Our starting design is a 71-residue minibinder that lays two helices against its target, a DUF5020 family protein from Bacteroidota.

Here is the target: MFARVLGIMAMFLLGSIANAQSVEAYLGHKRAGVDLMWFKNVKNAQEQRTPFLFFSRTRSSTDYDNSPTAFGSTNAISYNFKNGLGLVVVGSFLNAGFTPKTGLQWVKMKDNFLFFGWLVADLTEKGSIETFGLFRYQPKINKKWKGFGQAELFPVYNPTTKTWNLTQRLRLGAKHRAWAVGLMMDLNQTGRDRLTQTNNWGGFLRYDF

And here is the starting binder: GDDDDKADKIVEETKKKLEPIFLKAQIRISELSREAYEDGNWKELPDQVLKVFLDAIAEALKVIIKAAEDN

Folding the sequences together gives this model.
């Protein structure tokens, strides 16, 4: 069963044509990292768009010193209605293990912008509540160049420990054909009563495929 | 113009060559994650994933450079 399901999913990934996949490398003042994103509206063998959307985000990063490599892979499959609302199942692999999640999703994609987000609950007994938002705006400047702006928001609340984990990832730059380059800033705030902030800002290079 | 149309076509052909590279990388990452889950041992996974990324990026760069040289 799993092998056949994986084969079917791979066929959907290969057959999709409405895509926003990318690979990115970034160099910040504290950390460097790489990021692979899959965003595919799945099409059937007859090239007809289905209600299914595959999203995957895999990141690996490290401090420039002797810190351990940080890892995250978030994978989601959703069924989306015509108004953009949907039902999503999310699976996240982190340094500490696997977390399944489920909830509601909203997606809107046009030629020059993408809005994508969810509200999900962790299915484990610890029960975190997670919101994710990705906003991308790529205004055409001329025949060769587009602007590139992206904001990601990632608030997570654990009601058992009463702790917050808040992440904001910003990108601002320019895009020429498949390449985007510019400035990046990643912010994170964690804590219960008092939030401790970390930041990492620098440059990024992205290739859309 | 005609030059822009040729460049757009080259970019699209290059994207078609890159997608399998990163698809193979994603499949390998998923296999490593499954093995870590089954073994209950997550210690090596982050470095393994980073290596998969870097190998895929190196392969992708070779494709991009060759496309630029051939045109």
């Amino acid at each position: 069963m799993f092998a056949r399901v994986l084969g079917i999913m791979a066929m959907f990934l290969l057959g999709s044509i409405a895509n926003a996949q990318s690979v990115e490398a970034y160099l910040g003042h504290k950390r460097a990292g790489v990021d692979l994103m899959w965003f595919k509206n799945v099409k059937n063998a007859q090239e007809q768009r289905t209600p299914f959307l595959f999203f995957s985000r895999t990141r690996s990063s490290t401090d420039y010193d002797n810190s351990p490599t940080a890892f995250g892979s978030t994978n989601a499959i959703s069924y989306n209605f015509k108004n953009g609302l949907g039902l999503v199942v999310v699976g996240s692999f982190l340094n500490a293990g696997f977390t399944p999640k489920t909830g509601l999703q909203w997606v809107k994609m046009k030629d020059n912008f993408l809005f994508f987000g969810w509200l999900v609950a962790d299915l484990t007994e610890k029960g975190s509540i997670e919101t994710f938002g990705l906003f991308r705006y790529q205004p055409k400047i001329n025949k060769k160049w587009k602007g590139f702006g992206q904001a990601e928001l990632f608030p997570v609340y654990n009601p058992t420990t009463k702790t917050w984990n808040l992440t904001q990832r910003l990108r601002l730059g320019a895009k020429h054909r498949a390449w985007a380059v510019g400035l990046m800033m990643d912010l994170n705030q964690t804590g219960r009563d008092r939030l401790t902030q970390t930041n990492n800002w620098g440059g990024f290079l992205r290739y859309d495929f | 113009g005609d030059d822009d149309d040729k460049a757009d076509k080259i970019v699209e052909e290059t994207k078609k060559k890159l997608e399998p590279i990163f698809l193979k990388a994603q499949i390998r990452i998923s296999e490593l994650s499954r093995e870590a889950y089954e073994d209950g041992n997550w210690k090596e996974l982050p470095d393994q994933v980073l290596k998969v990324f870097l190998d895929a990026i190196a392969e992708a760069l070779k494709v991009i450079i060759k496309a630029a040289e051939d045109n």

The binder's first helix begins with salt bridges to target Arg177, runs past target Phe209 and Trp38, and reaches target Phe93. The second helix travels back over the target's strands, from Phe71 past Val34 to Trp179. All the structures and binding effects here are computed, and it would take experiments to confirm them. We compare each variant with the incumbent, the best design so far.

## Variant 1: D8Y

With D8Y in place, predicted binding falls. The binder's Asp8 forms a salt bridge with target Arg177, and tyrosine has no charge to offer in return. That loss is a plausible cause, but the variant cannot be placed reliably on the target, so its contacts are unknown. We keep Asp8.

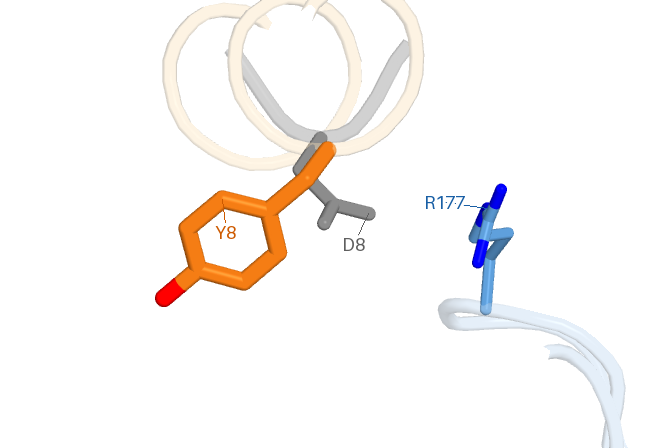
D8Y beside target Arg177, with the old side chain in gray, the new one in orange and the target in blue. Each close-up shows one of several predicted models, with close polar atoms joined by dashes; a bond that most other predictions lack is treated as absent in the text.

## Variant 2: D4L

Next comes D4L, and modelled affinity for the target worsens. One helical turn earlier, the binder's Asp4 pairs with the same target Arg177. The leucine variant has no trustworthy bound structure either, but together these results suggest that this basic loop favors acidic partners. Asp4 stays.

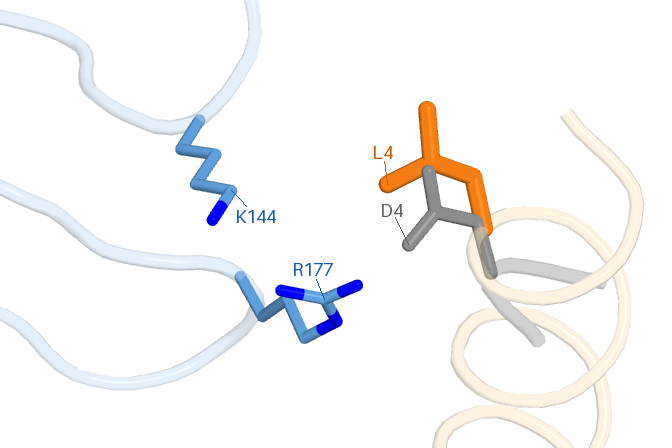
D4L, shown with target Lys144 and Arg177.

## Variant 3: S30W

The complex with the binder bearing S30W is predicted to be far tighter than with the incumbent. Ser30, on the binder's first helix, makes no lasting contact. Tryptophan reaches Leu6, Met9 and Leu13 in the target's helix and Phe54 and Asn75 on its strands, and it hydrogen bonds to Asn75. The large ring probably fills a mostly nonpolar space that serine leaves empty. We carry S30W forward.

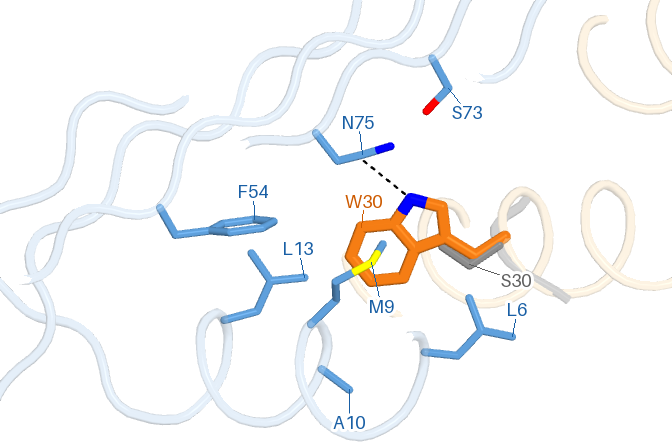
S30W among target Leu6, Met9, Leu13, Phe54 and Asn75.

## Variant 4: S33L

We now make the edit S33L, and the computed outcome is a steep decline in binding. The binder's Ser33 rests against target Phe93, and leucine touches Phe71 as well. Elsewhere, binder Gln26 gains contact with target Leu13 but loses a hydrogen bond to Thr58, while binder Trp30 and Phe53 lose their packing against target Asn75 and Asp35, respectively. The extra bulk may push its neighbors out of position. We keep serine.

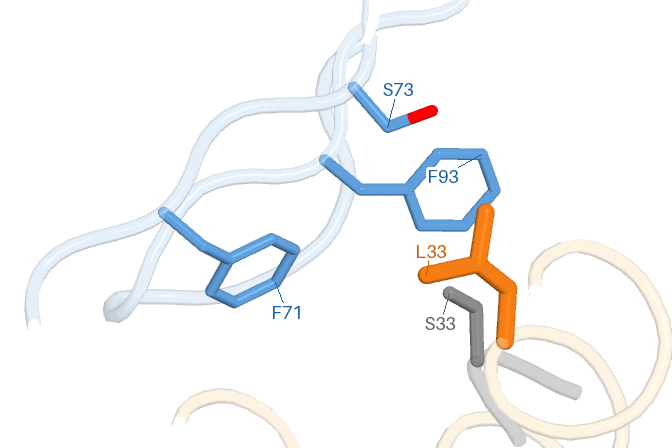
S33L, with target Phe71, Ser73 and Phe93.

## Variant 5: K15E

With K15E, binding is expected to drop. Lys15, on the binder's first helix, lies against the target's last residue, Phe209, whereas glutamate meets target Tyr207. The salt bridge from binder Asp4 to target Arg177 disappears, as do contacts from binder Phe53 to target Asp35 and binder Ile57 to target Val23. Reversing the charge may shift how both helices sit. The incumbent stands.

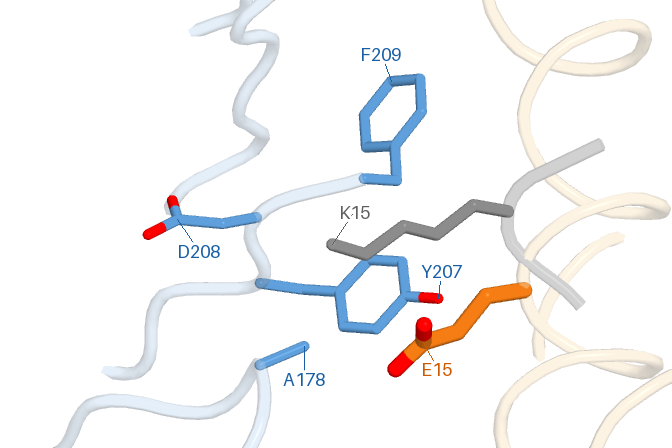
K15E near target Tyr207, Asp208 and Phe209.

## Variant 6: G1N

For G1N, predicted affinity is maintained. Gly1, in the loop at the binder's tip, only grazes target Lys143, and asparagine finds no consistent partner. There seems to be little at stake here, and glycine remains.

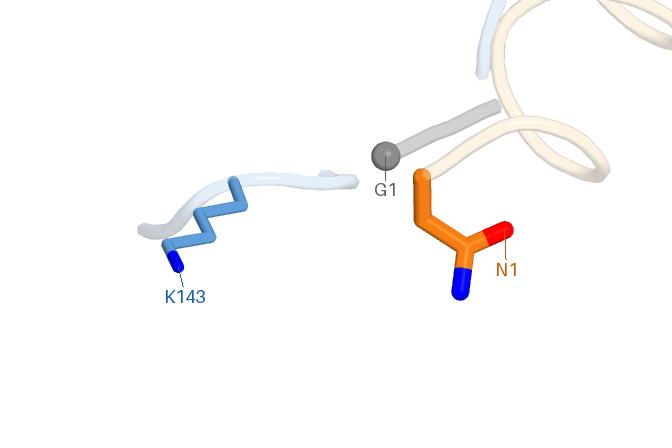
G1N, shown with target Lys143.

## Variant 7: R34Y

The modelled complex bearing R34Y is about as tight as the incumbent's. Arg34, late in the binder's first helix, leans on target Phe2 and Leu6, while tyrosine touches only Phe2. Contact between the rings may make up for losing Leu6, but the edit is not adopted.

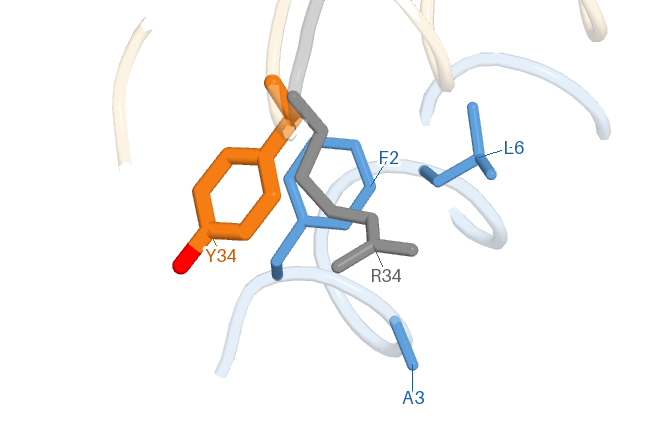
R34Y beside target Phe2, Ala3 and Leu6.

## Variant 8: F22N+D47N

Two edits enter together, F22N+D47N, and the predicted result is a sharp loss of binding. The binder's Phe22 nestles among target Val23, Leu36, Trp38 and Phe209, and its Asp47, on the second helix, hydrogen bonds to target Thr69. No dependable arrangement emerges for the variant. Putting a small polar group into that hydrophobic cluster is the likelier culprit, though neither edit is tested alone. Both are dropped.

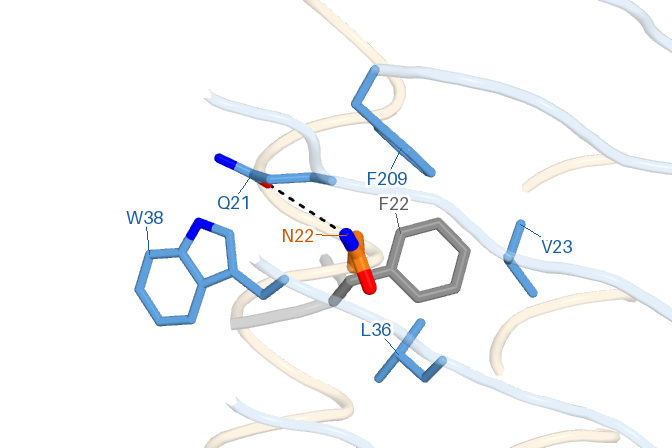
F22N among target Val23, Leu36, Trp38 and Phe209.

## Variant 9: W30F

With W30F in place, computed binding weakens. Phenylalanine keeps tryptophan's packing with target Leu6, Met9 and Asn75 and adds Ala10, but it gives up Leu13, Phe54 and the hydrogen bond to Asn75. Binder Gln26 and Ile27 pick up target Leu13 and Leu14, respectively, apparently without making up the difference. Tryptophan's reach and its ring NH may both matter, and we keep it.

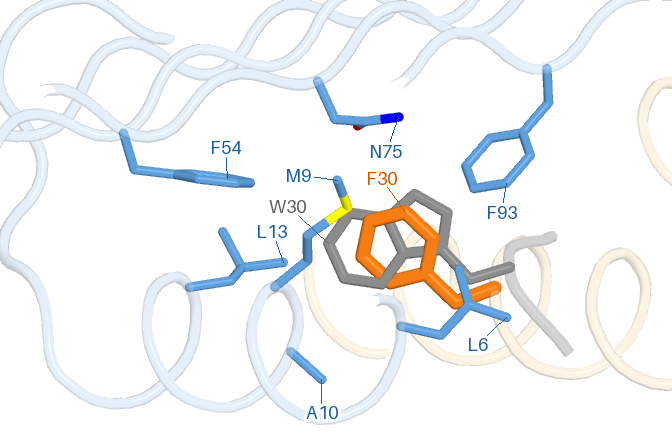
W30F, with target Leu6, Met9, Ala10, Leu13, Phe54 and Asn75.

## Variant 10: W30V

At the same position comes W30V, and predicted affinity is much worse. Where this variant sits is uncertain, but valine is short and its side chain cannot hydrogen bond. It presumably fails to span the target's helix and strands, which fits the order of tryptophan, then phenylalanine, then valine. The binder retains Trp30.

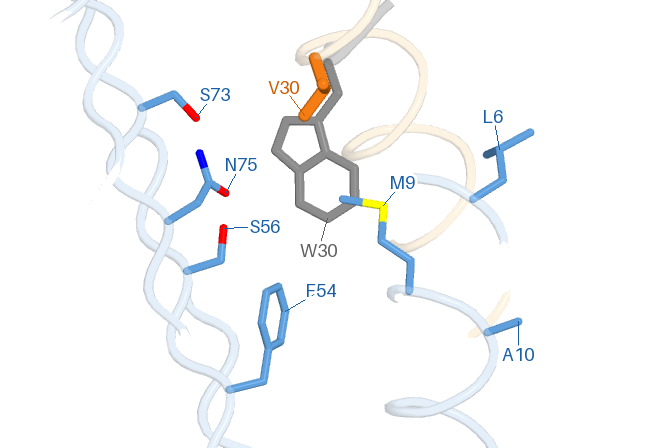
W30V, with target Leu6, Met9, Phe54 and Asn75.

## Variant 11: R34F

The binder bearing R34F is expected to form a tighter complex than the incumbent. Phenylalanine keeps arginine's contacts with target Phe2 and Leu6 and adds Val5, Met9 and Phe93. Binder Glu31 also comes against target Leu6.

Why does tyrosine not do the same? It differs only by a hydroxyl, which may be costly to bury in this greasy patch or may keep the ring from settling in. R34F joins S30W in the incumbent.

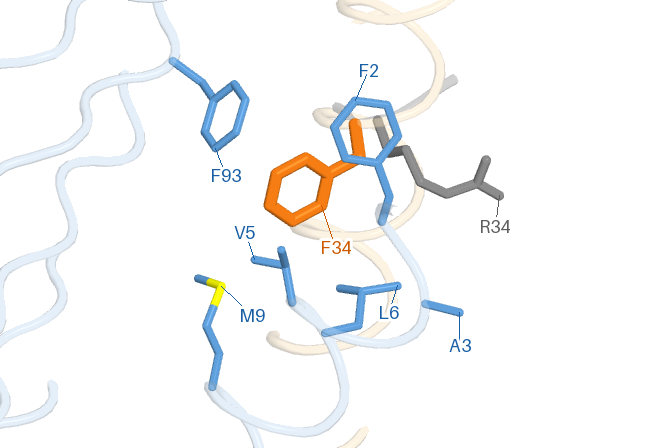
R34F among target Phe2, Val5, Leu6, Met9 and Phe93.

## Variant 12: L18I+F53Q

The binder receives L18I+F53Q, and the modelled outcome is an improvement in binding. On the binder's first helix, Ile18 keeps leucine's contact with target Tyr207 and adds Phe209. On its second, Phe53 lies across target Val34 to Leu36 and Thr58 to Ser60. Glutamine packs only against Val34, but it hydrogen bonds to target Ser60 and the backbone of Thr58.

Binder Leu50 also gains contact with target Ser60, while binder Ala7 loses its packing with target Arg177 and binder Gln26 its hydrogen bond to target Thr58. The gain could come from isoleucine's fit, glutamine's polar pairing or both. We carry both edits forward.

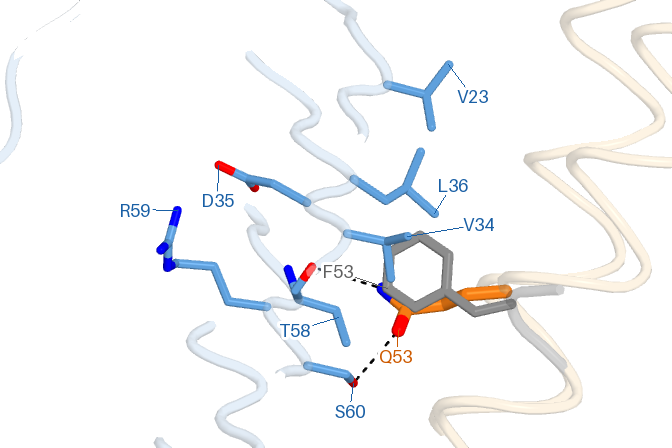
F53Q, with target Val34, Leu36, Thr58 and Ser60.

## Variant 13: L45F

With L45F, predicted binding falls. Leu45, on the binder's second helix, touches target Phe71, and so does phenylalanine. The contacts do not explain the decline, though the rigid ring may fit less comfortably. Leucine stays.

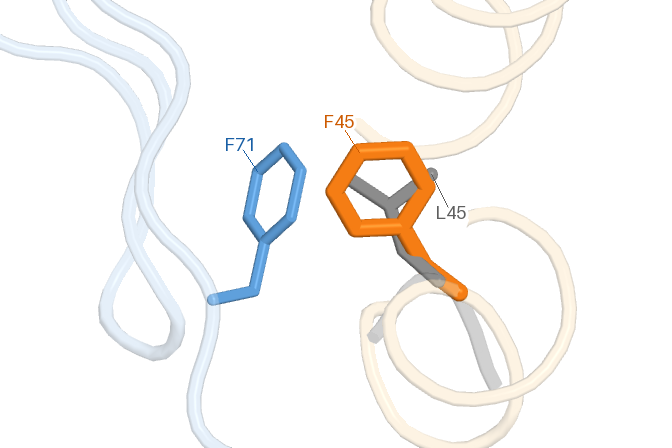
L45F beside target Phe71.

## Variant 14: V11E+Q53L

We turn to V11E+Q53L, and computed affinity holds about level. Binder Glu11 keeps valine's contact with target Arg177, and it also meets Ala178 and hydrogen bonds to its backbone. Binder Leu53 gives up glutamine's hydrogen bonds and lies against target Val34 and Leu36. Meanwhile, binder Glu19 gains a hydrogen bond to target Gln21. The edits may offset each other, or each may be neutral. Neither is kept.

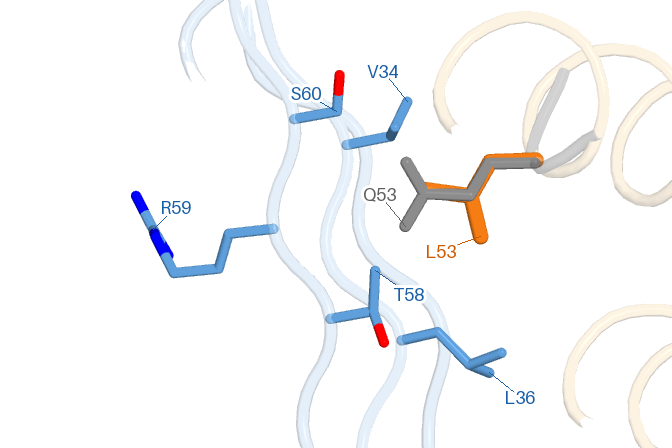
Q53L, with target Val34, Leu36, Thr58 and Ser60.

## Variant 15: A7E+L23E

The complex bearing A7E+L23E is predicted to be about as tight as the incumbent's. Binder Ala7 hardly reaches target Arg177, whereas glutamate lies along it and forms a salt bridge. Binder Glu23 keeps leucine's contacts with target Leu13 and Leu14, adding Trp38 and a salt bridge to Lys40.

Binder Glu19 trades its packing with target Trp38 for a hydrogen bond to Gln21, binder Gln26 regains its bond to target Thr58, and binder Ile27 meets target Leu14. These additions bring no clear benefit, perhaps because stripping water from charged groups costs what pairing them returns. The incumbent is unchanged.

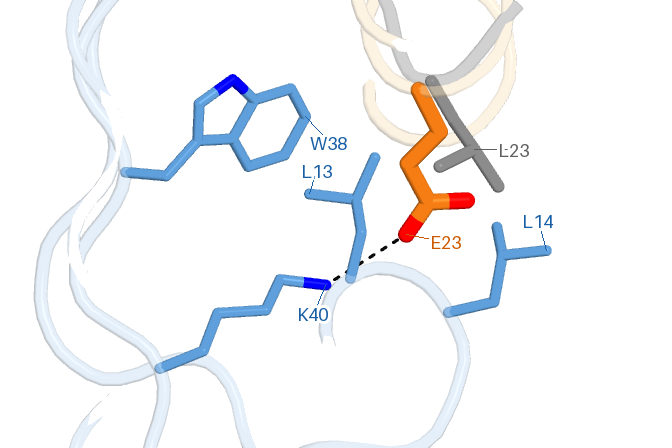
L23E, with target Leu13, Leu14, Trp38 and Lys40.

## What this target wants

The best design overall carries L18I+S30W+R34F+F53Q. It is predicted to bind far better than the start, and its interface is modelled with confidence.

Here is its sequence: GDDDDKADKIVEETKKKIEPIFLKAQIRIWELSFEAYEDGNWKELPDQVLKVQLDAIAEALKVIIKAAEDN

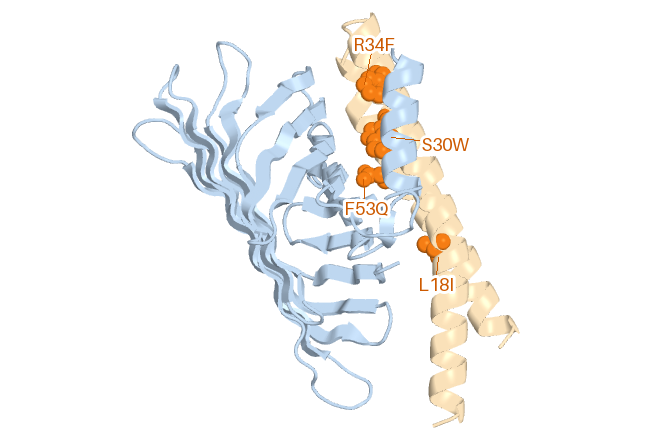
The whole final complex, with the target in pale blue, the binder in pale orange and the side chains that differ from the start as orange spheres.

Above all, the predictions favor large rings facing the target's N-terminal helix. That means tryptophan at binder position 30, where it also bonds to target Asn75, and phenylalanine at 34, where tyrosine offers no gain over arginine. They favor binder Ile18 and Gln53 as a pair, although leucine at 53 does about as well when accompanied by Glu11.

Elsewhere on the binder, they favor keeping aspartates at 4 and 8 for target Arg177, lysine at 15 and, with less certain individual credit, phenylalanine at 22 in the hydrophobic cluster around target Trp38. They disfavor shrinking position 30, enlarging binder Ser33 to leucine and replacing binder Leu45 with phenylalanine. Extra glutamates bring no net gain in the combinations tried, so the clearest predicted benefit comes from filling open nonpolar space while preserving the existing charge pairs.